# Designing a nanobody against MiaA

The target, tRNA dimethylallyltransferase (MiaA) from Elusimicrobium minutum: MTIIIAGPTAGGKTDLALNLAKLIGGEVVSVDSRQVYKYLTVGTAKPEGEYKNGVYNVDGVNYHLVDFLDLDKTYNTGSFTADASNTAYNINKKGKTAIFAGGTGMYMQSYFGGMDVLPKADQALRAQLADIADKEGKQSLHKMLSEADPESAALIPSGNLHRVMRALEIFKLTGKKASELRTNGFADISQNNFMVYIEWDKEELNKRIEIRTQGMFGGMLKETQDMLAKGYTRNSPGLRSLGYAEVIDFIEGKKTKPEALERIVILTRQYAKRQRTWFARYKNMYKADGSALNAEQILAEYAAWKK

The starting nanobody: QVQLVETGGGLVQPGGSLRLSCTASGFTFSSYWMNWVRQAPGKGLEWLSGINSGGSSTSYADSVKGRFTISRDNAKNTLYLQMNSLQPDDTAVYFCAKVRGYSGWDMFDYWGQGTQVTVSS

Numbering is sequential along each chain, with no antibody scheme. Every structure and binding outcome here is computed, and none is confirmed by measurement.

The binder's CDR3 spans much of the site. Its R100 forms a salt bridge with target D15, Y102 lies against target L18, V58 and D59, and M107 sits between target A10, G11, W200 and R208. The target helix around I211 meets binder W105 and F108, along with framework residues V37, L45, W47 and W111.

## CDR3 and the residues around it

Changing binder R to N at position 100 and D to Y at position 106 should make binding far weaker. The original residues both hold target D15, R100 by its charge and D106 through a hydrogen bond to its backbone. No reliable pose emerges without them, so losing that grip is a plausible cause. The start remains the running best.

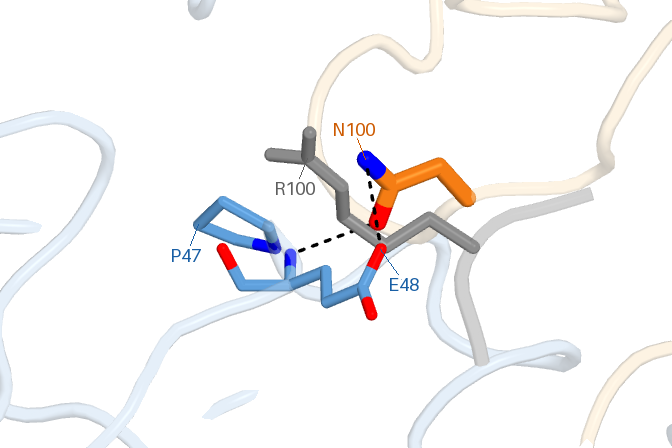
R to N at position 100 near target P47 and E48, with the old binder overlaid on the new pose (old side chain gray, new orange, target blue). In every panel, a dashed line is a polar contact in that particular model; the text goes by what most predictions agree on, which may be fewer bonds.

The binder with S to K at position 31, W to Y at position 105 and M to L at position 107 should bind about as avidly as the running best. K31 gains a salt bridge to target D59, Y105 preserves tryptophan's contacts, and L107 adds target L205 and a backbone hydrogen bond with A10. Binder F108, however, stops packing against target R212. The changes are not kept.

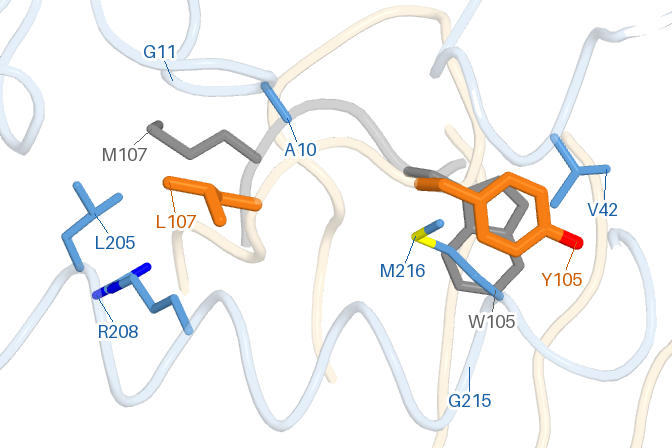
M to L at position 107 and W to Y at position 105, with target A10, V42, L205 and M216.

For S to P at position 103 with M to L at position 107, the predicted consequence is a large loss in binding. Binder S103 only grazes target A45, K46 and P47, yet this design cannot be placed with confidence. Leucine is tolerated in the previous design, so I suspect the loop's shape depends on serine.

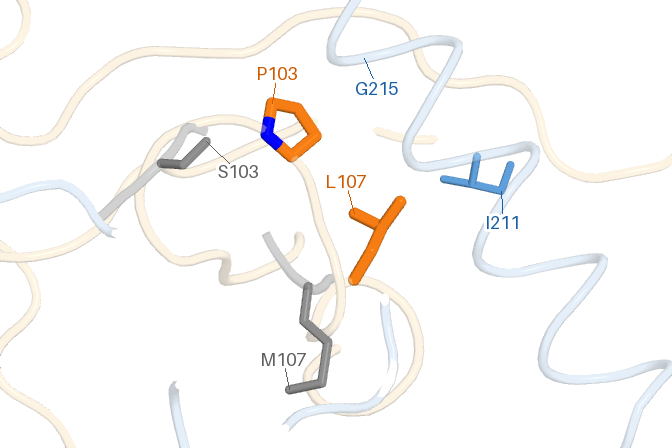
M to L at position 107 and S to P at position 103, old binder overlaid on the new pose, near target I211 and G215.

Changing G to A at position 50 and M to L at position 107 should make binding tighter, and this becomes the running best. Position 50, in CDR2, makes no lasting target contact either way. Branched L107 keeps target A10, G11 and W200 while trading R208 for G12. It may fit that loop better, but either change could be responsible.

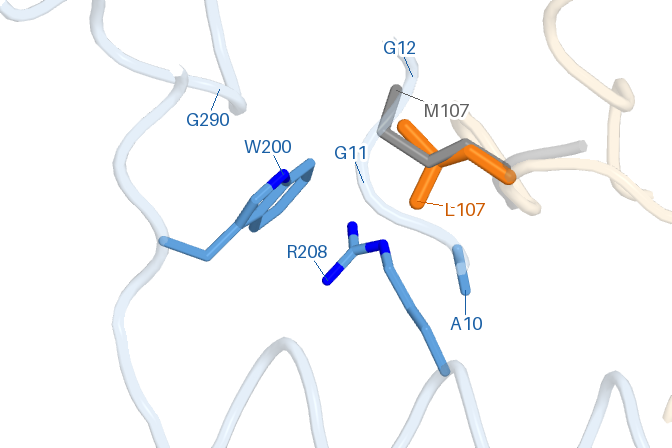
M to L at position 107, with target A10, G11, G12, W200 and R208.

The binder with A to G at position 50 and F to M at position 108 should bind less avidly than the running best. M108 retains the backbone hydrogen bond to target R208 and contact with I211, but loses R212. Binder L107 also slips off target G11 and G12. A broad ring may support this region better, though the reversion could contribute.

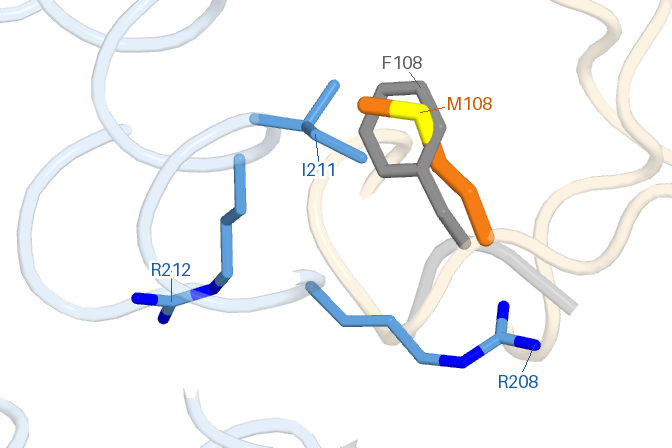
F to M at position 108, with target R208, I211 and R212.

Pairing A to G at position 50 with L to F at position 107 probably costs binding, by prediction. F107 touches only target W200, giving up A10, G11 and G12. The ring may be too bulky to nestle against that loop as leucine and methionine do.

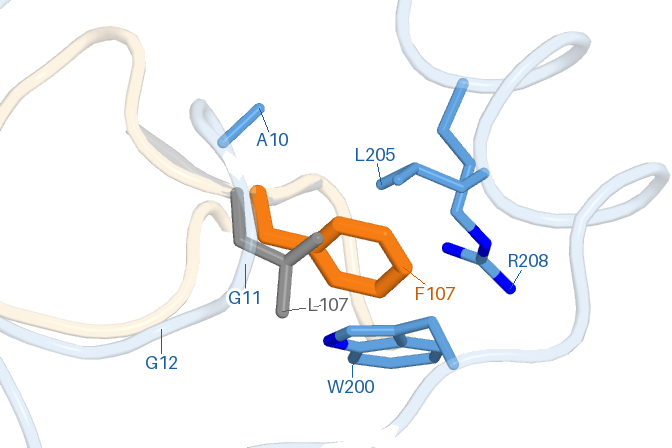
L to F at position 107, with target A10, G11, G12 and W200.

Changing A to G at position 50 and S to A at position 103 should make binding much weaker. Binder S103 rests against target A45 in the running best, while the new design has no dependable pose. Alanine and proline both lack serine's hydroxyl, which might help organize CDR3, but neither is tested alone.

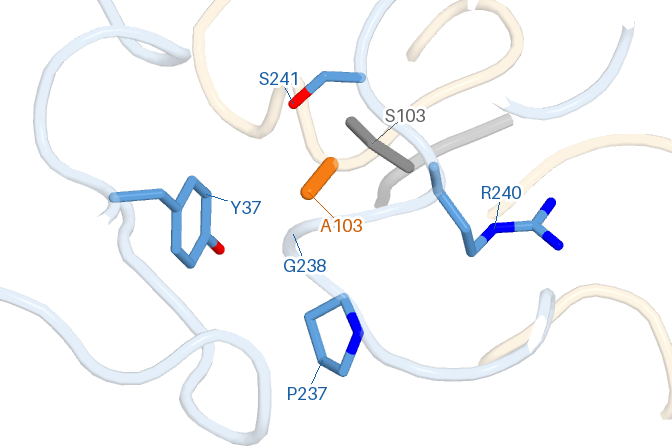
S to A at position 103, old binder overlaid on the new pose, near target Y37, P237 and R240.

## CDR1, CDR2 and the CDR3 aromatics

The binder with N to H at position 35 should bind more avidly than the running best, and it takes over. Neither residue at this CDR1 position keeps contact with the target, although binder F108 now also packs against target R208. The contacts don't really explain the gain; histidine may act indirectly by supporting CDR3.

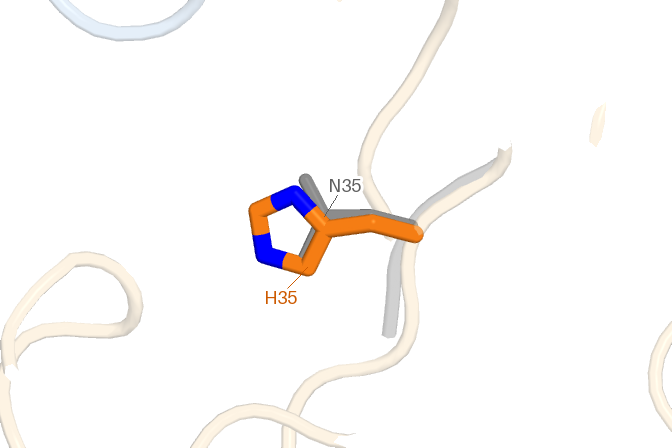
N to H at position 35, with no target residue close enough to draw.

For N to K at position 52, W to Y at position 105 and F to M at position 108, the expected result is a large loss in binding. K52 merely brushes target E48, Y105 keeps tryptophan's partners, and M108 sheds packing against target R208 and R212. In the framework, L45 loses its hydrogen bond to target Q214 and W47 leaves target I211. A looser hold on this helix seems to outweigh new contacts around target G12 and D15.

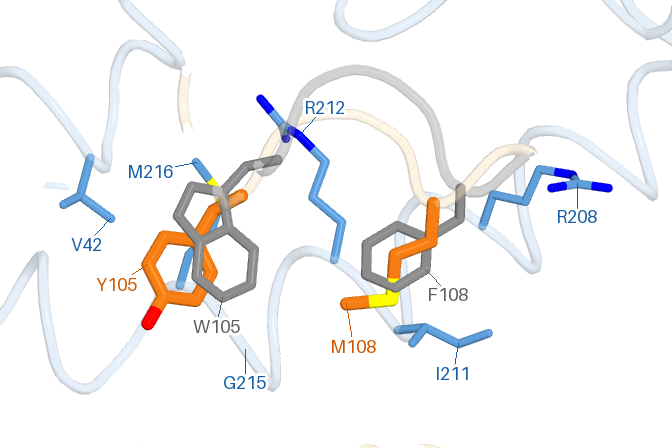
W to Y at position 105 and F to M at position 108, with target R208, I211, R212 and M216.

Changing S to R at position 53 should make binding tighter, so it is carried forward. Serine has no stable target partner here, whereas the long, positive arginine reaches from CDR2 to form a salt bridge with target D59. That pairing likely explains the gain, despite some lost packing elsewhere, including binder W33 against target E48.

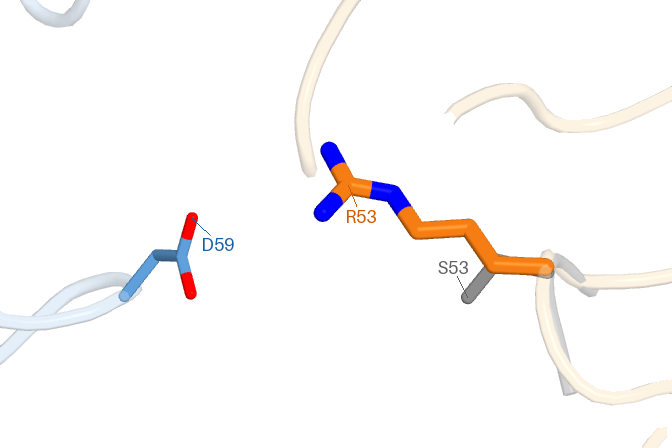
S to R at position 53, with target D59.

The binder with W to K at position 33, Y to A at position 102 and W to Y at position 105 should bind far less avidly than the running best. Its placement is uncertain. Binder W33 only skims target E48, and Y105 has preserved contacts before, so my main suspect is position 102. Alanine cannot replace a tyrosine that covers target L18, V58 and D59 and hydrogen bonds to K22.

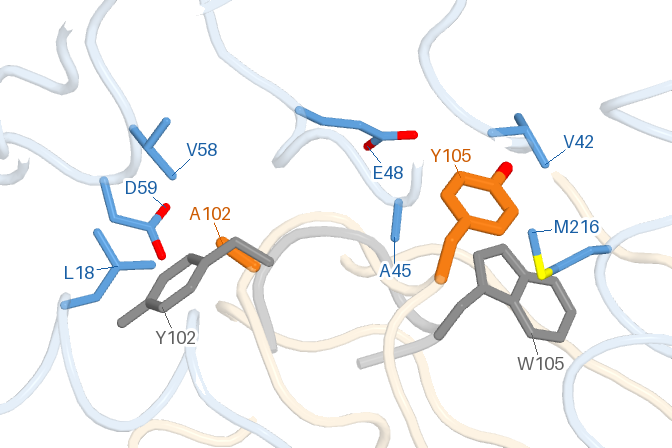
Y to A at position 102 and W to Y at position 105, with target L18, V42, V58 and D59.

Together, R to W at position 100, Y to V at position 102, D to L at position 106 and F to W at position 108 bring a large predicted loss in binding. They remove the polar side chains around target D15, take away the ring on target L18, and enlarge the one on target I211. With no trustworthy pose, their effects cannot be separated.

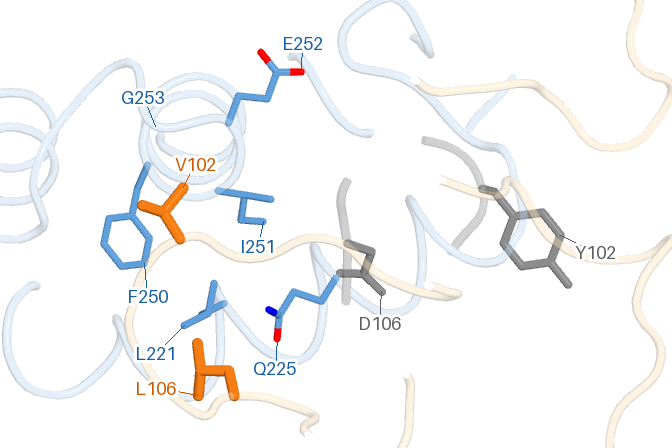
Y to V at position 102 and D to L at position 106, old binder overlaid on the new pose, near target L221, Q225 and F250.

## The acidic patches and the rim

Changing S to K at position 31, A to G at position 50, S to E at position 56, S to F at position 59 and G to Q at position 101 should make binding slightly tighter. All are kept. Only Q101 steadily touches the target, through the backbone hydrogen bond to D15 that glycine also makes. Elsewhere, binder W33, R100 and Y102 gain packing on target E48, L293 and D15 respectively, while binder S103 and D106 lose some. Binder R53 now pairs with target E48. No single change can take the credit.

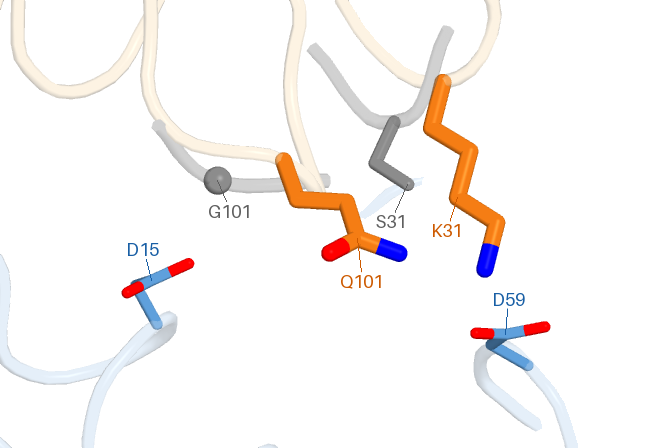
G to Q at position 101 and S to K at position 31, with target D15 and D59.

The binder with R to M at position 100 and D to E at position 109 should bind less avidly than the running best. M100 still touches target D15 but loses the salt bridge, along with contacts to target L293 and G290. Binder D106 also ends up near the like charge of target D15. E109 adds a backbone hydrogen bond to target R208, apparently too little compensation.

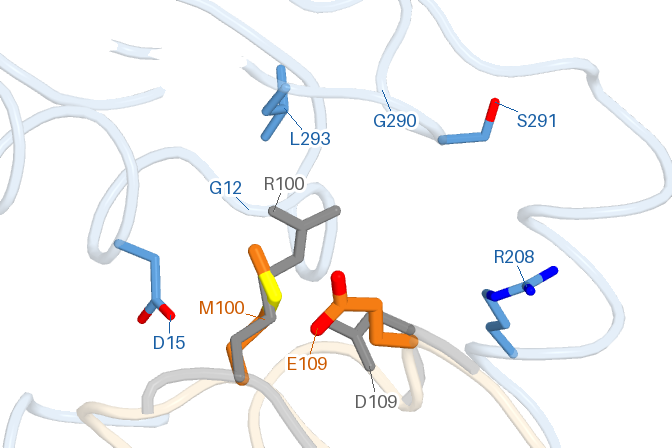
R to M at position 100 and D to E at position 109, with target D15, R208, G290 and L293.

For R to V at position 53, S to D at position 103 and W to Q at position 105, the computed consequence is a large loss in binding. Valine cannot form a salt bridge with target E48, aspartate brings negative charge near it, and glutamine lacks the ring that covers target V42, G215 and M216. Any of these could matter, and there is no convincing pose to decide among them.

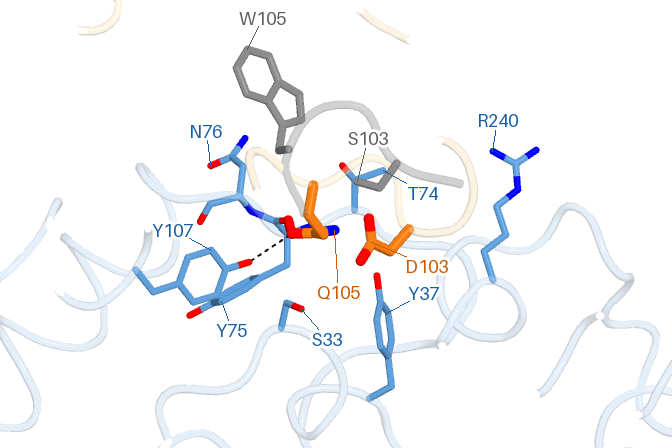
W to Q at position 105 and S to D at position 103, old binder overlaid on the new pose, near target Y37, Y75 and R240.

Changing E to S at position 56 should make little difference to binding. Neither side chain holds a target contact, suggesting that this CDR2 position contributes little. E56 stays.

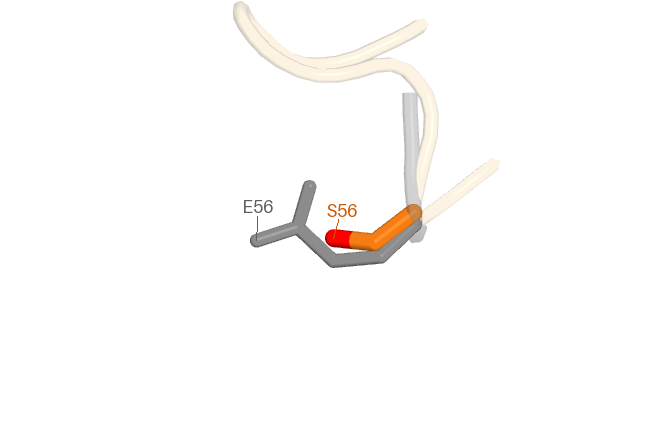
E to S at position 56, with no target residue close enough to draw.

## The whole interface

The best design overall, predicted to bind far better than the start: QVQLVETGGGLVQPGGSLRLSCTASGFTFSKYWMHWVRQAPGKGLEWLSGINRGGESTFYADSVKGRFTISRDNAKNTLYLQMNSLQPDDTAVYFCAKVRQYSGWDLFDYWGQGTQVTVSS

It differs from the start by K31, H35, R53, E56, F59, Q101 and L107.

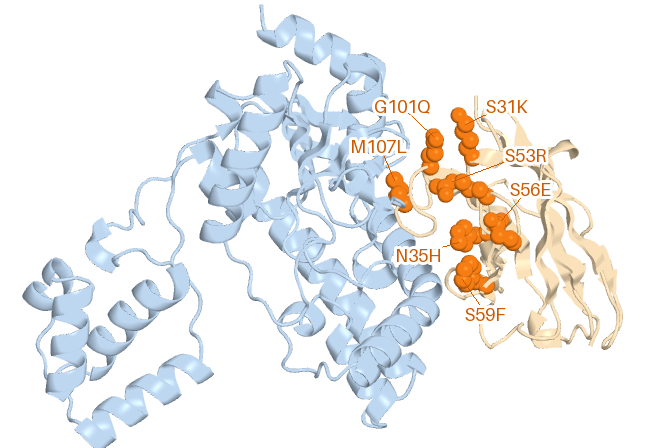
The final complex, with the target pale blue, the binder pale orange and side chains that differ from the start as orange spheres.

The predictions favor long, positive side chains facing the target's acids: binder R100 at target D15, and binder R53 at target E48 or D59. They also favor aromatics at binder positions 102, 105 and 108. Y102 covers the patch around target L18, while W105 and F108 join framework L45, W47 and W111 along the target helix around I211. At binder position 107, a medium aliphatic side chain appears to suit the space by target G12 and W200.

Residues with little direct contact also count: histidine is favored at binder position 35, and serine looks safest at 103. The predictions argue against removing the charge at binder position 100, stripping the CDR3 rings and, probably, putting phenylalanine at 107, though each warning rests on designs with several changes at once.